User: The target is Bacterial toxin 24 domain-containing protein.

Target sequence: MKNSEYKALHDLPKKTKSTHLLCAANGQQANYDGFALLEPSNTFKVIQNRKGHRRTNCLSYMLFHHKSEKMIRIDLNGKPHEGVATPHVHIFDDQHQNGQHAIPLTNLVNYNCTDEIVTSLMEFLKYNNFEISDITIEQPLI

Starting binder: MEPLSPADRELVDRHEALARRYKREKGRAIFYLYVDLTSRRLARNYSRAIAERFIARAERVERE

Predicted complex (target, then binder):
């Protein structure tokens, strides 16, 4: 998408459909549906991905607008992308080659770079302008 | 007020533009709700100074 479209969607106040979010089980992924509070036809999906390689847990986050329009991916763990080490960010706009270009996560202002699964999910929601005051995030039992 | 960095100025400008759009397209009730939500998020995610700058601009938009 164009950089201006990305920024417009990013700036929308958002809410998750559920206030009780369960983190993905180890090696799995979890999906969280959301919407723009003041424009409910603008729907979003958050993915917490914990699918990893044998030797390291991978943790990444993806935001979609509607079903399939990629907005942003944050890779907290994993292999470097074109010489940019994790944690790094892919922004799916025309200023970042539609997500082909990675930037360091430290370029995001006031972003907490933790890889703890509860805190990192909350940070991703907070950065993307989700209302977080009523959200409870739980770890899976198994 | 101290001058904002270029990045902080752009952030405030974008949110001012969205506030103006909501006032124009959805009316005053939605405008006030957006301003309340956004001022809290800007204070939480950035700084009180940025939130206060946005509030001052939103007060001008309200009078337009």
């Amino acid at each position: 998408m164009k950089n201006s479209e990305y920024k417009a969607l990013h700036d929308l106040p958002k809410k998750t459909k559920s206030t009780h979010l369960l983190c993905a089980a180890n090696g799995q992924q979890a999906n969280y549906d959301g919407f723009a509070l003041l424009e409910p036809s603008n729907t979003f999906k958050v993915i917490q991905n914990r699918k990893g390689h044998r030797r390291t847990n991978c943790l990444s986050y993806m935001l979609f607008h509607h079903k399939s329009e990629k907005m942003i991916r944050i890779d907290l763990n994993g292999k470097p992308h074109e010489g940019v080490a994790t944690p790094h960010v892919h922004i799916f706009d025309d200023q970042h080659q539609n997500g082909q270009h990675a930037i360091p996560l430290t370029n995001l202002v006031n972003y907490n770079c933790t890889d703890e699964i509860v805190t990192s999910l909350m940070e991703f929601l907070k950065y993307n302008n989700f209302e977080i005051s009523d959200i409870t995030i739980e770890q899976p039992l198994i | 007020m101290e001058p904002l960095s270029p990045a902080d100025r752009e952030l405030v400008d974008r949110h001012e533009a969205l506030a103006r759009r909501y006032k124009r397209e959805k009316g005053r009730a939605i405008f006030y709700l957006y301003v309340d939500l956004t001022s809290r998020r800007l204070a939480r995610n950035y700084s009180r100074a940025i939130a206060e700058r946005f509030i001052a601009r939103a007060e001008r938009v309200e009078r337009e």

Advisor: All structures and binding outcomes here are predictions drawn from a modelled interface, not measurements.

User: What does E10D/H15R/R41L do to the starting binder?

Advisor: Predicted binding is far weaker. Originally, binder Glu10 forms a salt bridge with target Lys7, while His15 and Arg41 rest against target Asp11 and Asn129. The variant has no reliable placement, and no single substitution can be blamed.

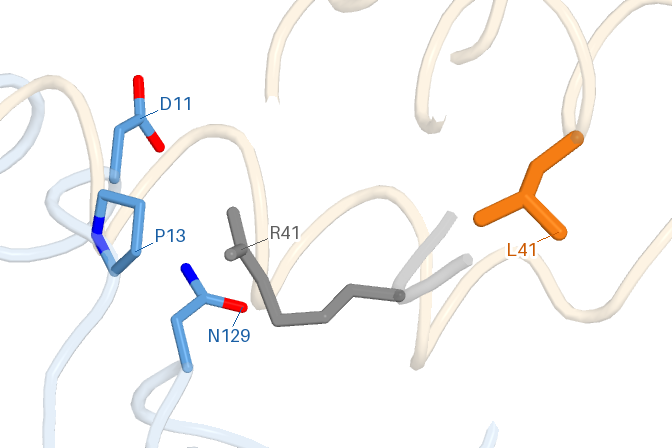
R41L, overlaid on the earlier pose near target Asp11, Pro13 and Asn129, with the old side chain gray, the new orange and target residues blue. Throughout, dashed lines are the polar contacts of just the one model drawn; the text follows the consensus of the predictions, so the two can differ.

User: What about E10Q?

Advisor: The modelled interface deteriorates. Neutral glutamine only grazes target Lys7, losing the salt bridge, though that loss may not be the whole explanation.

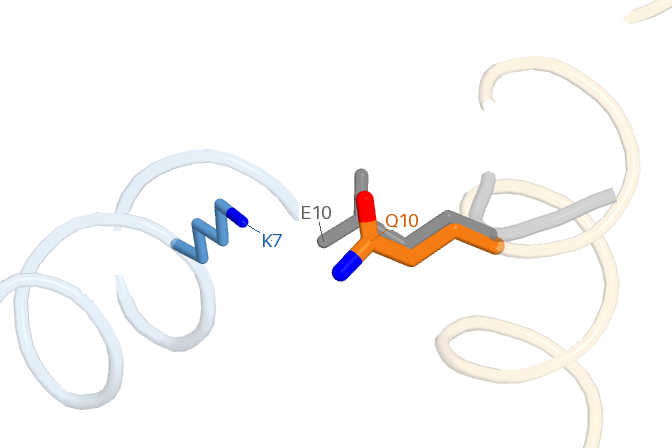
E10Q beside target Lys7.

User: And R14H?

Advisor: The calculation strongly disfavors it. Binder Arg14, on the first helix, lies against target Lys7 despite their like charges and pairs with target Asp11. Histidine, shorter and mostly neutral, probably cannot maintain that pairing, and the docking becomes uncertain.

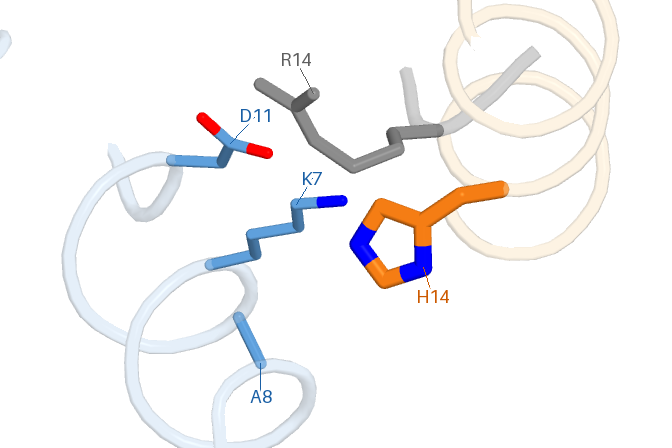
R14H near target Lys7, Ala8 and Asp11.

User: How does R44Y fare, on the second helix?

Advisor: It is expected to hurt badly. Binder Arg44 only brushes target Lys126 and Ile132, so its contacts do not explain why tyrosine leaves no dependable binding mode.

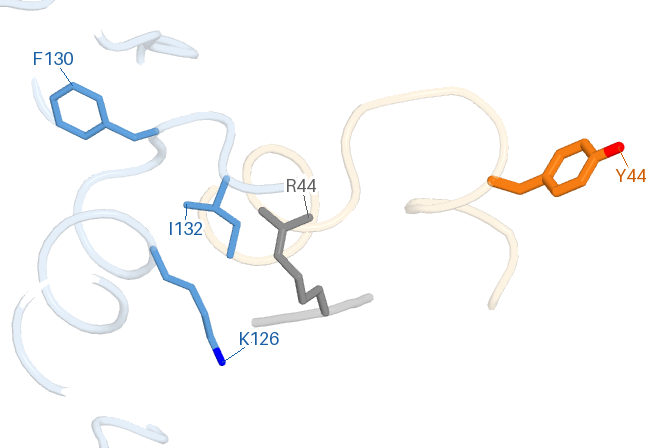
R44Y on the earlier pose, with target Lys126, Phe130 and Ile132.

User: What happens with Y22V/R41T/N45T?

Advisor: Predicted binding weakens sharply. Binder Tyr22 ordinarily contacts target Leu38 and Glu39, Arg41 meets target Asn129, and Asn45 hydrogen-bonds with target Asn110 and Lys126. The short, branched replacements may fail to reach across, but the complex is too uncertain to say where.

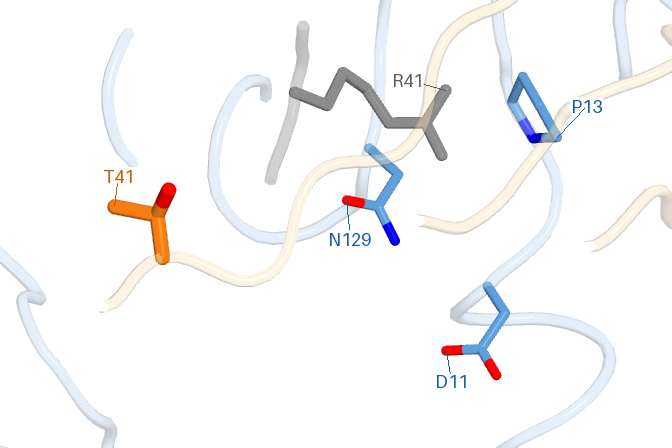
R41T on the earlier pose, near target Asp11, Pro13 and Asn129.

User: And Y22R alone?

Advisor: This variant is heavily disfavored by the calculation. Tyrosine lies against target Leu38 and Glu39, hydrogen-bonding to the latter. Arginine could in principle pair with that glutamate, yet no convincing complex emerges, suggesting that the ring's packing matters more.

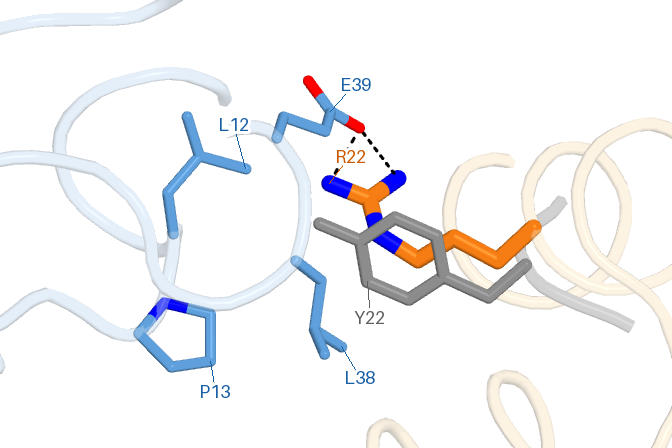
Y22R among target Leu12, Pro13, Leu38 and Glu39.

User: What does R14M/R21P/R41Q do?

Advisor: The modelled interface deteriorates severely, with no trustworthy placement. The binder gives up the arginines that bridge to target Asp11 and Glu39 and touch Asn129. Proline may also distort the first helix, but these effects cannot be separated.

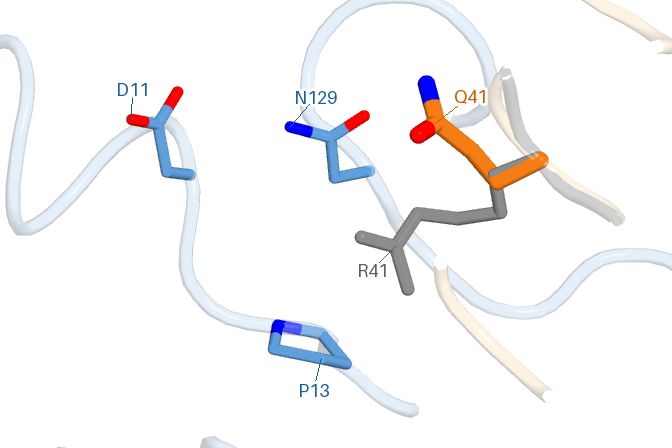
R41Q on the earlier pose, beside target Asp11, Pro13 and Asn129.

User: How about E10Q/L18Y/R21E?

Advisor: Binding is predicted to be much weaker. The charges that pair with target Lys7 and Glu39 are removed and reversed, respectively, while binder Leu18, against target Asp11, becomes bulkier. Repulsion and crowding are plausible, although the variant's position is unresolved.

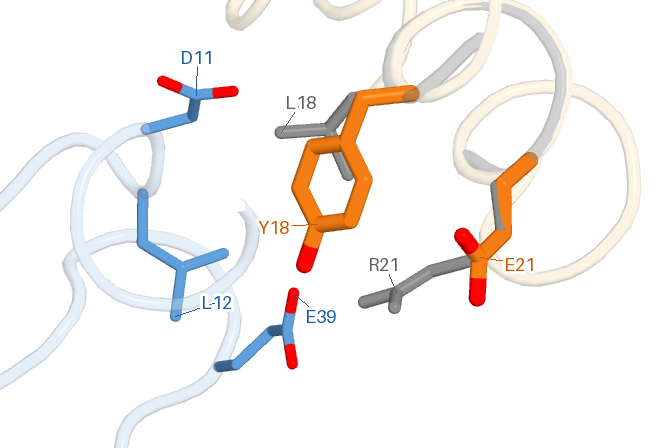
L18Y/R21E on the earlier pose, with target Asp11, Leu12 and Glu39.

User: What is the effect of R14K?

Advisor: It is expected to hurt greatly. Lysine keeps the charge, yet the binder no longer docks reliably. The salt bridge to target Asp11 may need arginine's longer reach and its flat guanidinium group, which can grip both carboxylate oxygens.

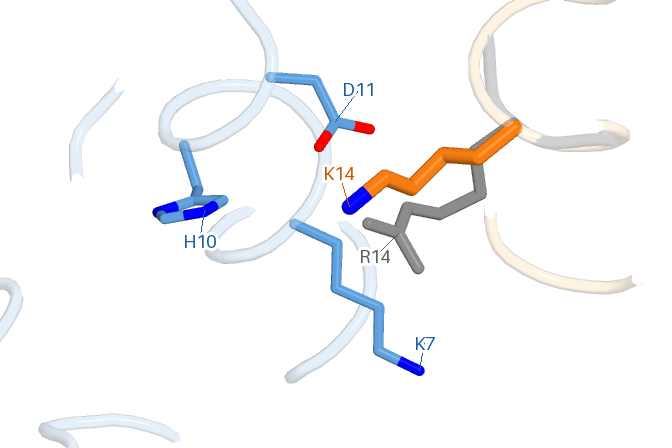
R14K on the earlier pose, near target Lys7, His10 and Asp11.

User: And E10I?

Advisor: Predicted binding is essentially unchanged, so the starting binder remains the running best. Isoleucine loses the bridge to target Lys7 and makes no lasting contact. Meanwhile, binder Arg41 gains a bridge to target Glu131, and binder Arg14's charge no longer sits close to target Lys7. These shifts may offset a loss that proves costly with glutamine.

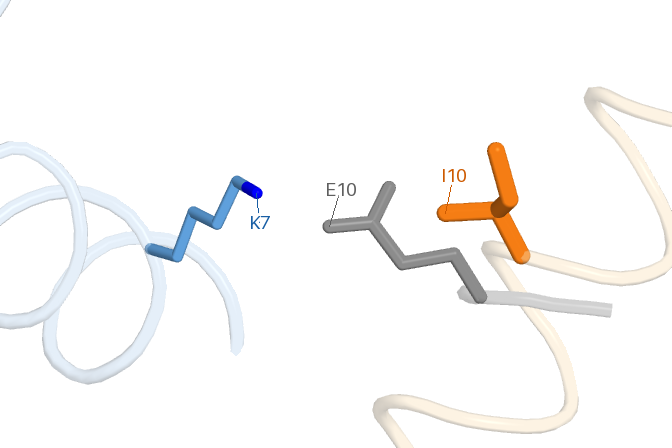
E10I with target Lys7.

User: What about Y22F?

Advisor: The modelled interface improves, making this the running best. Phenylalanine gives up the hydrogen bond to target Glu39 but still lies against it and Leu38, and now touches target Leu12. A plain aromatic ring seems to suit this leucine patch, even though binder Glu25 now approaches the like-charged target Glu39.

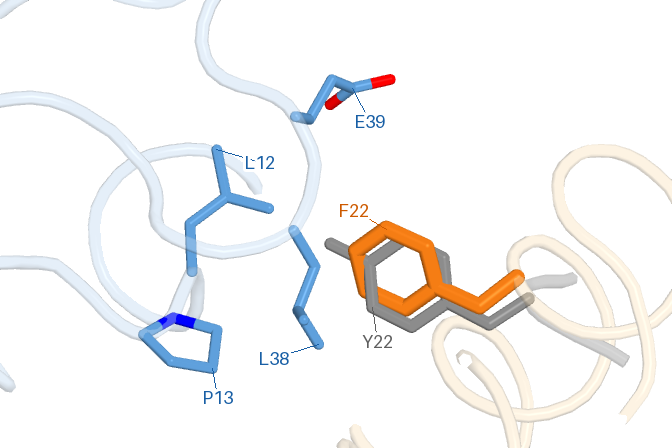
Y22F among target Leu12, Pro13, Leu38 and Glu39.

User: With Y22F in place, how does R14K fare?

Advisor: The calculation again strongly disfavors it. No credible docking remains, reinforcing the inference that target Asp11 needs arginine's shape here as well as its charge.

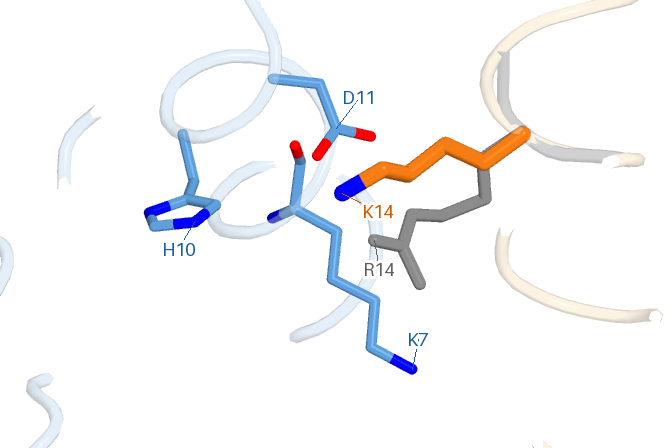
R14K on the earlier pose, beside target Lys7, His10 and Asp11.

User: And R41E?

Advisor: Predicted binding is far weaker. In the running best, binder Arg41 leans on target Asn129 and hydrogen-bonds to it. Glutamate is shorter and may be repelled by nearby target Glu131, though the variant cannot be placed with confidence.

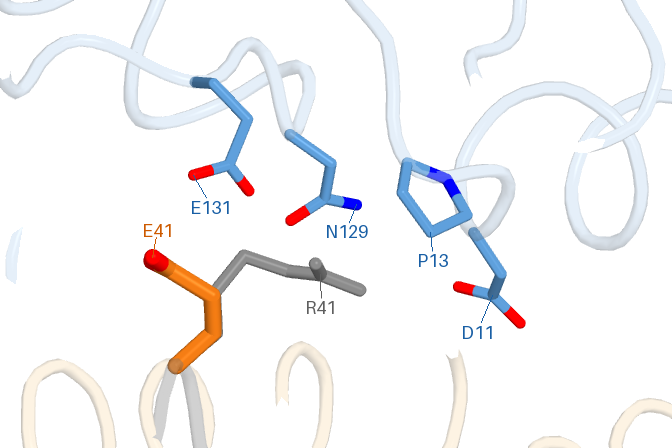
R41E on the earlier pose, with target Asp11, Pro13, Asn129 and Glu131.

User: What does H15R/I30T/Y34F do?

Advisor: The modelled interface improves greatly, and all three substitutions join Y22F in the running best. Binder Arg15 keeps histidine's contact with target Asp11 and adds a salt bridge. Like their predecessors, Thr30 touches target Leu38 and Phe34 covers target Pro13 and Leu38.

Elsewhere, binder Leu37 gains contact with target Pro13 and Leu37, while binder Leu18 leaves target Leu12. Binder Arg41 trades a hydrogen bond to target Asn129 for one to the backbone of target Lys14. The added bridge and a snugger second helix may both contribute, but no substitution is isolated.

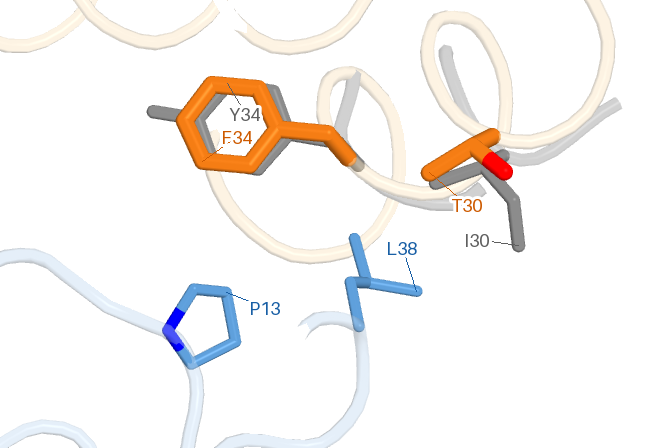
Y34F/I30T beside target Pro13 and Leu38.

User: How about R21G/L33V/R41Q?

Advisor: These are expected to hurt badly, leaving no clear binding mode. Glycine removes the bridge to target Glu39, and valine shortens a side chain touching target Leu38. Glutamine probably cannot replace binder Arg41, which now rests on target Pro13, bonds to the backbones of target Lys14 and Asn129, and pairs with target Glu131. Each substitution's share is unknown.

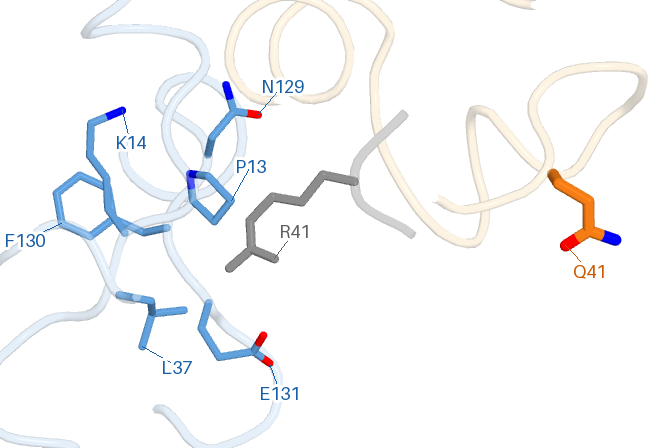
R41Q on the earlier pose, near target Pro13, Lys14, Asn129 and Glu131.

User: And Y32R?

Advisor: Predicted binding is stronger, so Y32R enters the running best. Neither tyrosine nor arginine at this second-helix position touches the target consistently, so the contacts do not explain the gain.

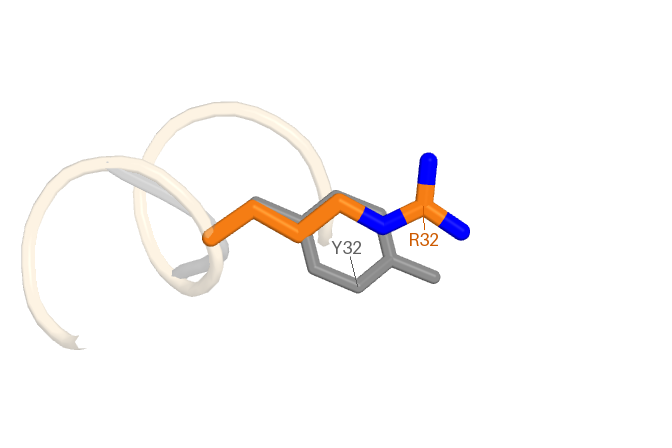
Y32R, with no target residue close enough to draw.

User: What happens with R15H/T30I/F34Y?

Advisor: The modelled interface deteriorates sharply, and the running best stands. The restored residues keep their local packing, but the bridge from binder position 15 to target Asp11 disappears. Binder Leu37 and Arg41 lose target Pro13, and Arg41 swaps its bond to the target Lys14 backbone for one to target Asn129. This reversal supports the value of the earlier three substitutions as a group.

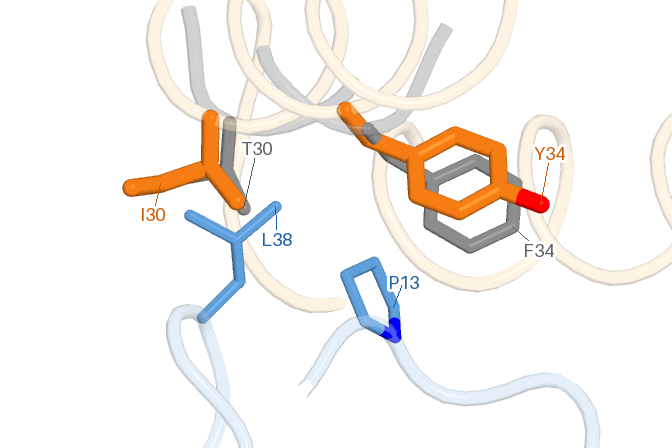
F34Y/T30I beside target Pro13 and Leu38.

User: Which design is best overall?

Advisor: The binder carrying H15R/Y22F/I30T/Y32R/Y34F, which has a confidently modelled interface and far stronger predicted binding than the start.

Final sequence: MEPLSPADRELVDRREALARRFKREKGRATFRLFVDLTSRRLARNYSRAIAERFIARAERVERE

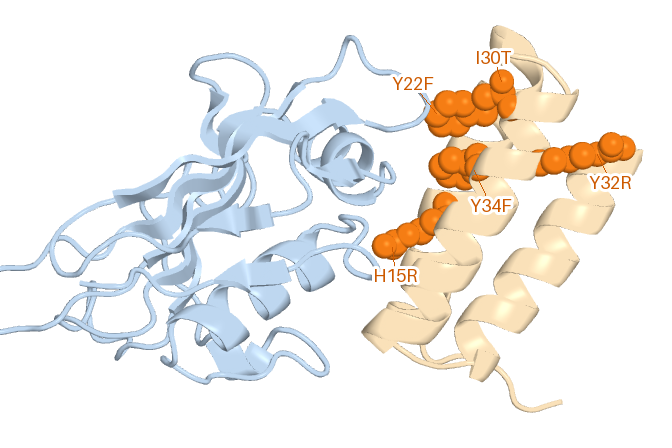
The final complex, with the target pale blue, the binder pale orange and side chains differing from the start as orange spheres.

User: What does this target want from a binder?

Advisor: The predictions favor a nonpolar center flanked by complementary charges. On the binder's first helix, arginines at 14 and 15 pair with target Asp11, and Arg21 with target Glu39. Binder Glu10 pairs with target Lys7, although isoleucine does about as well. In the center, binder Phe22, Leu33, Phe34 and Leu37 cover the patch formed by target Leu12, Pro13, Leu37 and Leu38.

Along the second helix, binder Arg41 engages target Glu131 and nearby backbone, while Arg44, Asn45 and Tyr46 supply hydrogen bonds and packing around target Lys126 and Val109. The calculation favors binder Arg15, Thr30 and Phe34 as a set, and Arg32 for unclear reasons.

The predictions argue against replacing binder Arg14, even with lysine, exchanging the ring at 22 for arginine, making position 41 acidic, or placing glutamine at 10 or tyrosine at 44.